Side-chain edits to a minibinder against a PepSY domain-containing protein

The surface that the binder covers on its target, a PepSY domain-containing protein from Crenothrix polyspora, combines several strands, their adjoining loops and a short helical stretch. Nonpolar side chains lie there among polar groups and exposed backbone. The structures and binding effects described here are all computed, and none has been measured.

Target sequence: MRHYILKLSFLVLTVCSISAYAEVLSKEAIPEKIMQHINKKHPKAIDISAETTKHFGQDVTEVHLKENGVSAIEIYRSNGNYHVSGINIAADDLMFATSRENLKKVFPEYAIKEAFLIVNPNGVGEEFDVILEAAGKQWDVSIDKAGNVEKKELN

Starting binder sequence: MTYYENLSPEEKRRAKIAMLALELQQPNLPPEKKEEVFEEIVELFQVVKKRAEEENDEELKDAVESQREALEGIARKYGLTGYLPRLQ

The 88-residue binder has three helices. Its N-terminal loop runs beside target N88, helix 1 reaches from target V124 to F96 and T98, and helix 3 meets target N122 to V124. Each step edits the binder and is compared with the incumbent, the best design so far.

The first step makes Y3→Q/A70→S, and predicted binding is stronger. In the N-terminal loop, the tyrosine lay against target H42, V70, I87 and N88, while the smaller glutamine keeps only N88, which binder T2 now also meets. On helix 3, the serine only grazes target N122 and V124. The contacts do not explain the gain, but both edits are carried forward.

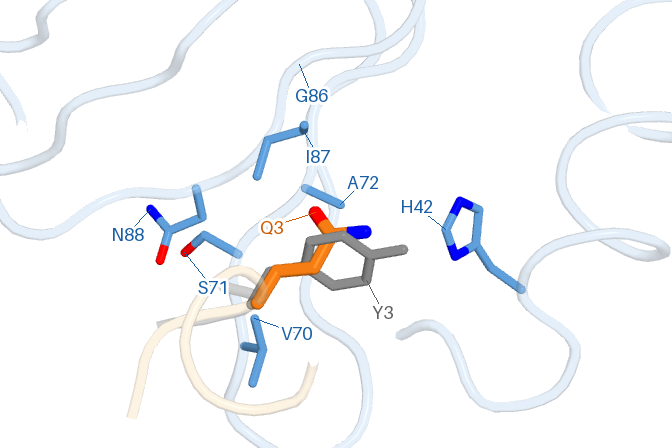
Y3→Q near target H42, V70, I87 and N88, with the old side chain gray, the new one orange and target residues blue. The close-ups each come from a single predicted structure, whose polar contacts are dashed; the description keeps to bonds found in a majority of the models.

With A18→S, predicted affinity is lower. This helix 1 alanine fitted against target V119 and V124 and made a backbone hydrogen bond with G125. Serine bonds to the backbone of G123 instead and loses V119, while binder I74 leaves V124. A hydroxyl seems poorly suited to this nonpolar spot, and the alanine stays.

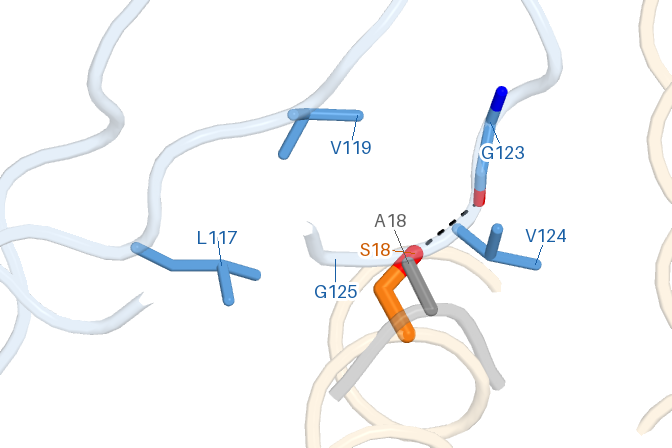
A18→S among target V119, G123, V124 and G125.

The next edit, A15→V, is expected to help. Alanine on helix 1 scarcely reached target I87 and L117, whereas valine rests against I87, plausibly filling a small hydrophobic gap. Although binder E23 loses hydrogen bonds to target T98 and S99 in this model, valine joins the incumbent.

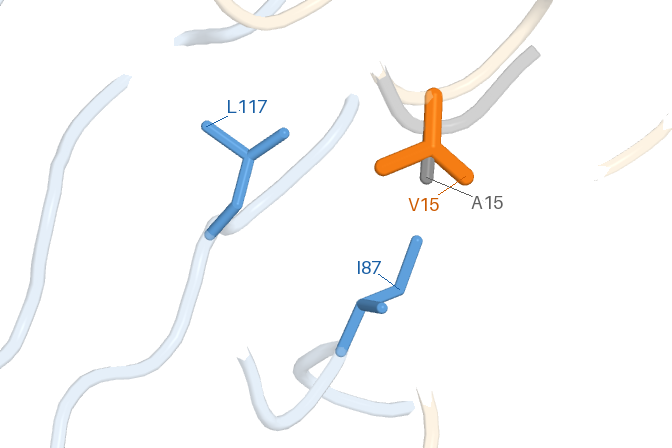
A15→V beside target I87 and L117.

Predicted binding is weaker after T2→S/Q3→K/E23→M/S66→R. Serine at position 2 gives up target I89 and A90, and lysine loses the glutamine's hydrogen bond to the N88 backbone. M23 touches target F96 as glutamate did, while R66 on helix 3 trades a hydrogen bond with target N122 for one to the P121 backbone. A looser N-terminal loop may be responsible, though no edit is isolated. The set is dropped.

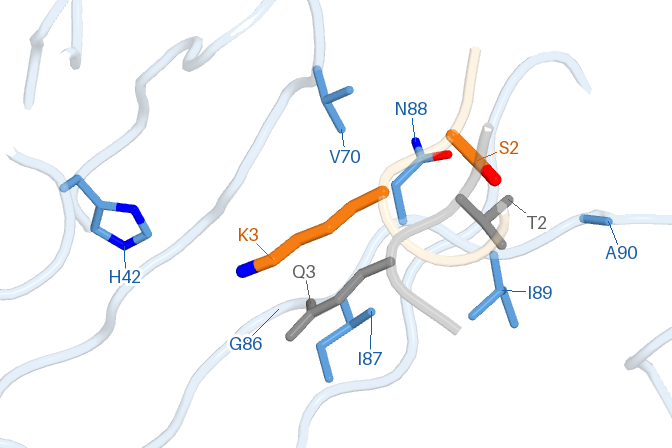
Q3→K and T2→S along target I87, N88, I89 and A90.

For E5→D/L7→M/V37→I/R51→K, predicted binding is improved. None of the old side chains held a consistent contact with the target, and the two helix 2 replacements hold none either. The flexible M7 reaches target I87, while D5 sits near target D93, a pairing that should repel. Binder Y4, K16 and M19 gain contacts with target D93, M95 and I89, respectively. Added nonpolar contact may outweigh the repulsion, and all four edits enter the incumbent.

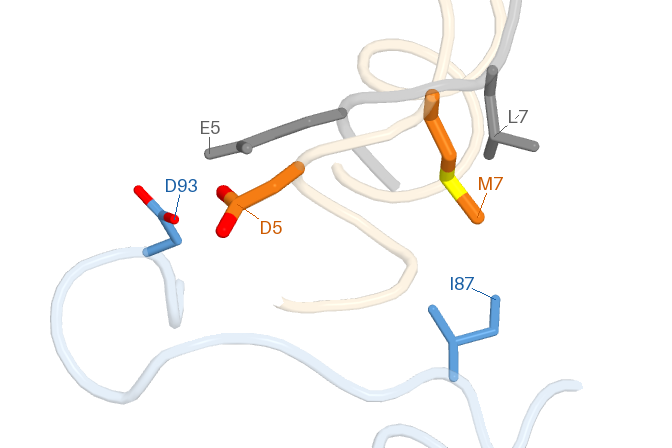
E5→D and L7→M with target D93 and I87.

The pair T2→S/E23→M is expected to hurt greatly. In the current incumbent, E23 on helix 1 hydrogen-bonds to the backbone of target A97, T98 and S99 and to the hydroxyls of the latter two. Methionine cannot replace this network and retains only target F96, while S2 loses target A90. The lost bonds are a likely cause, but these edits also appeared together earlier and are never separated. Neither is kept.

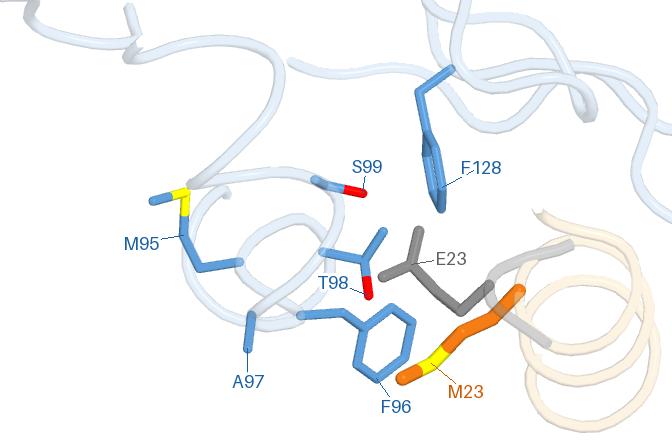
E23→M beside target F96, A97, T98 and S99.

M7→E/V15→Y leaves predicted affinity far lower. Glutamate abandons the methionine's contact with target I87, and binder Q3 loses a hydrogen bond to the N88 backbone. Tyrosine does meet I87, where valine now sat only lightly. A charge beside this nonpolar patch, an oversized ring, or both could be at fault, and the incumbent stands.

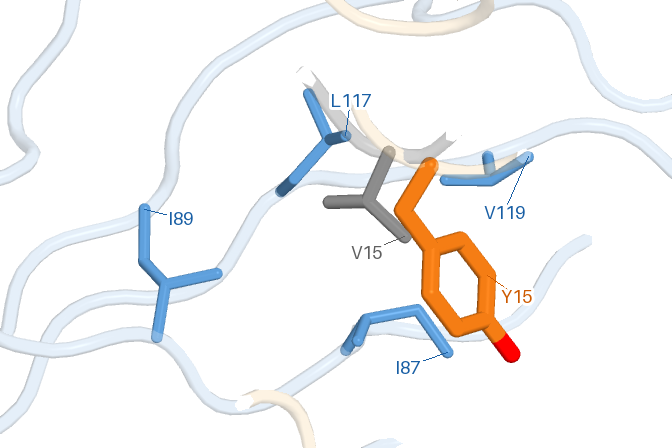
V15→Y near target I87, I89, L117 and V119.

Following Y4→L/S70→K, predicted binding is much weaker. Y4 spanned target I89 and D93 and paired its backbone with N88, but leucine keeps only I89. Lysine on helix 3 makes fuller contact with target N122 and V124 than serine did. The aromatic ring may help seat the N-terminal loop, although the lysine could share the blame. Both edits are discarded.

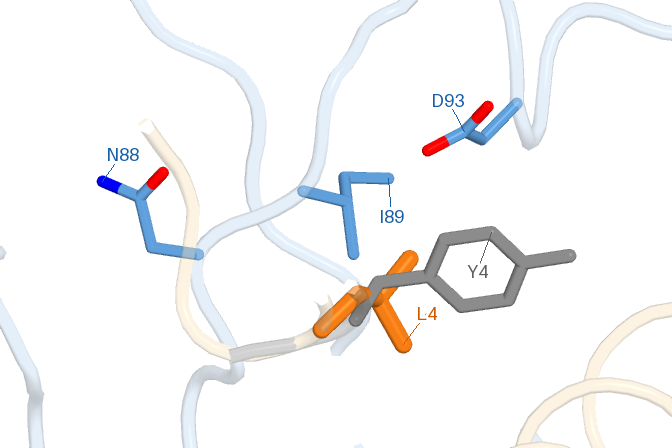
Y4→L next to target N88, I89 and D93.

Predicted binding is sharply reduced by Q3→E/M19→L/L22→K/Q26→L. E3 loses target V70, and the shorter L19 loses target I89 and M95. K22 keeps much of the leucine's site and bonds to the target D144 backbone, but brings a charge against F128. L26, just beyond helix 1, touches target F96 and forfeits the glutamine's hydrogen bonds to N102 and the D144 backbone. Any of these could matter, and none is retained.

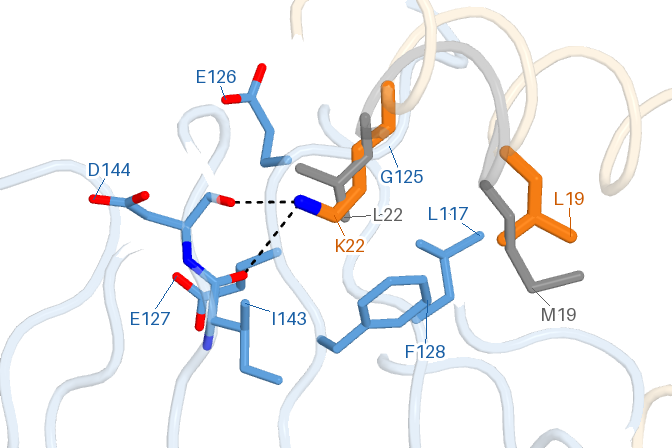
L22→K and M19→L near target L117, E126, F128 and D144.

With K16→T/M19→P, predicted affinity is far lower. Threonine does not reach target M95 as the long lysine did. Proline keeps target L94 and L117 but loses I89, M95 and F128. Lacking an amide hydrogen, it may also distort helix 1, which would fit the loss of binder E23's bonds to the target A97 and T98 backbone. The incumbent is unchanged.

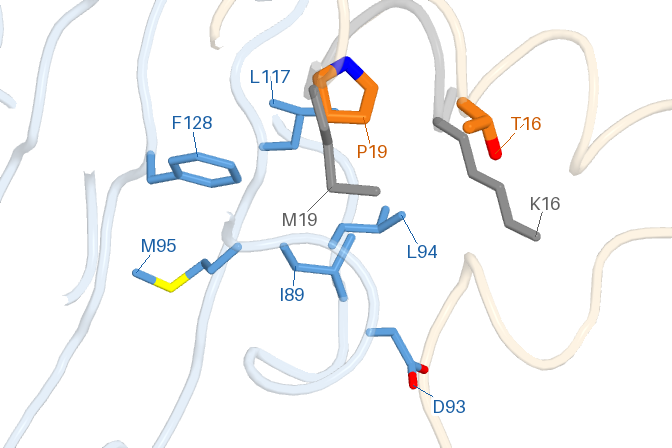
M19→P and K16→T facing target I89, L94, M95, L117 and F128.

P27→E/E40→R is expected to hurt. The proline lay against target A146 and G147, and glutamate keeps only A146. On helix 2, arginine loses the glutamate's faint contact with target M95. Proline's rigidity may help shape the loop after helix 1, but these small contact changes do not settle the cause. The pair is set aside.

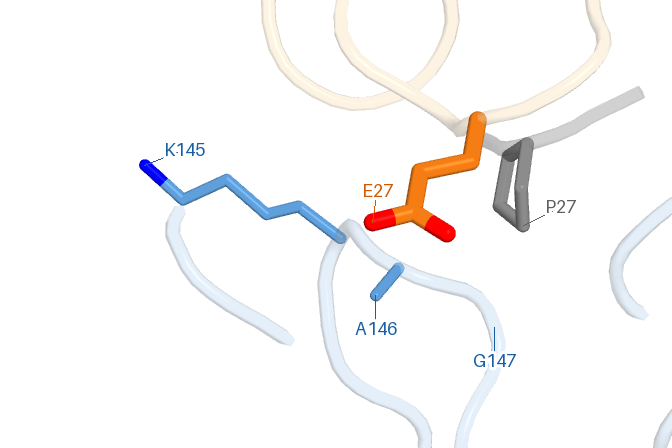
P27→E beside target K145, A146 and G147.

The reversal V15→A makes predicted binding weaker. Both side chains only brush target I87 and L117, but alanine no longer approaches I89. Binder Y4, K16 and M19 also lose their contacts with target D93, M95 and I89. Since those contacts vanish after several unrelated edits, they say little about the cause. Valine is nevertheless favored over alanine in both directions, and it stays.

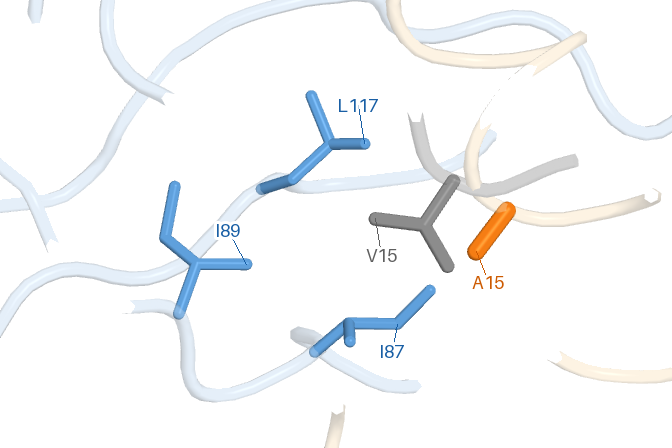
V15→A near target I87, I89 and L117.

After R14→N, predicted binding is greatly reduced. Either residue makes only glancing contact with target G123, so direct contacts do not explain the result. Binder Y4 shifts from target I89 and D93 to L94, suggesting a changed fit. Arginine may support helix 1 better than asparagine, a poor helix former, and it is retained.

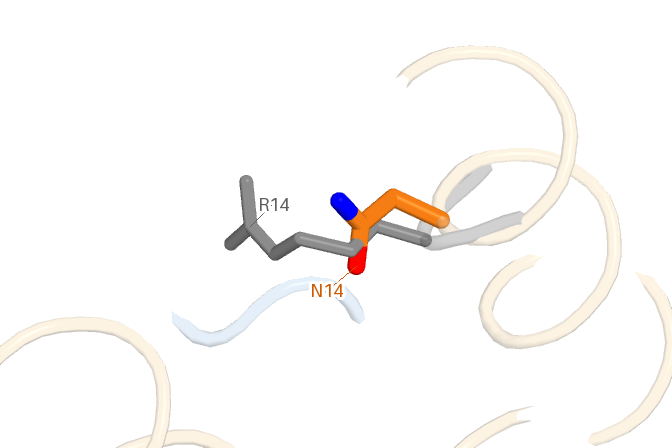
R14→N, with the old binder laid onto the new pose and no target residue near enough to draw.

The single edit M7→V gives much lower predicted affinity. Valine loses target I87, and binder Q3 and Y4 lose their hydrogen bonds to the N88 backbone. Leucine and glutamate also failed to hold I87, so methionine's long, unbranched, nonpolar side chain seems particularly suited to reaching it. M7 remains.

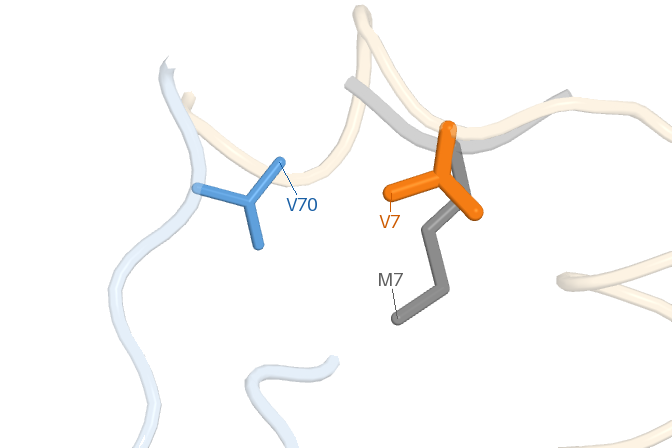
M7→V with target V70, the old binder laid onto the new pose.

With L22→F/Q26→E/E40→Y/I74→Y, predicted binding is weaker. F22 keeps the leucine's contacts and adds target F96, L117 and D144. E26 bonds to target T98 but loses the bonds to N102 and the D144 backbone, the latter needing a donor that a carboxylate lacks. Y40 makes no lasting contact, and Y74 meets target V124 as isoleucine did. Lost hydrogen bonds or crowding may offset the wider contact, and the set is not adopted.

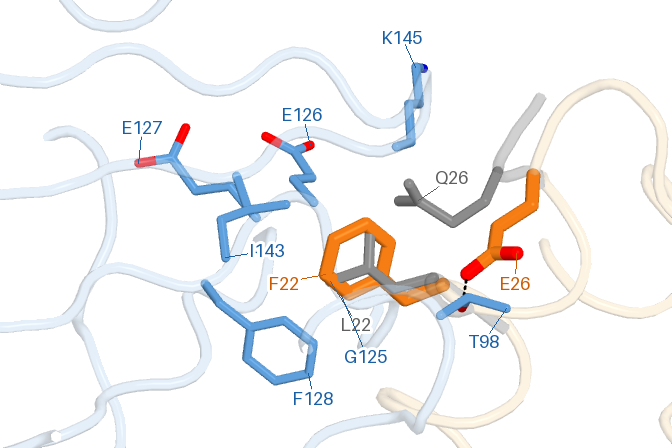
L22→F and Q26→E near target T98, E126, F128 and K145.

The best design overall is the incumbent from the fifth step, carrying Y3→Q/E5→D/L7→M/A15→V/V37→I/R51→K/A70→S. Its predicted binding is far stronger than that of the starting binder, and its interface is modelled with confidence.

Final binder sequence: MTQYDNMSPEEKRRVKIAMLALELQQPNLPPEKKEEIFEEIVELFQVVKKKAEEENDEELKDAVESQRESLEGIARKYGLTGYLPRLQ

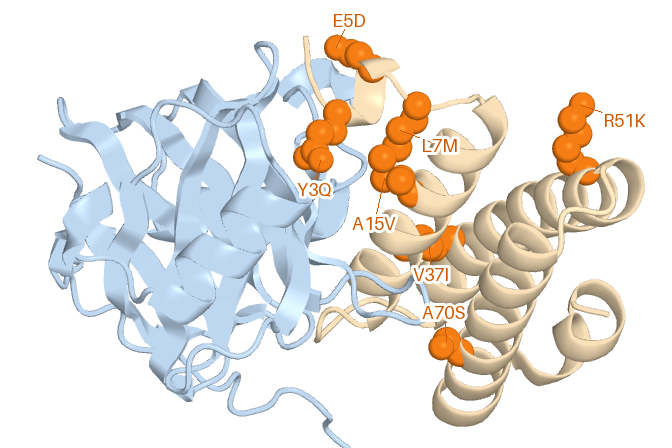
The final complex, with the target pale blue, the binder pale orange and side chains that differ from the start as orange spheres.

The predictions favor a binder whose N-terminal loop pairs with the backbone of target N88 while helix 1 covers the neighboring nonpolar surface. Single edits give the clearest guidance on binder positions: methionine over valine at 7 to reach target I87, valine over alanine at 15, alanine over serine at 18 against target V119 and V124, and arginine over asparagine at 14.

Combined edits suggest, less firmly, keeping binder T2, Q3 and an aromatic Y4 along the target strand, and nonpolar M19 and L22 around target F128. They also favor polar partners at the far end of helix 1, with binder E23 accepting hydrogen bonds from target A97 to S99 and binder Q26 bonding to target N102 and D144. The predictions argue against charges at the nonpolar sites, proline within helix 1, and larger hydrophobic contacts gained at the expense of these hydrogen bonds.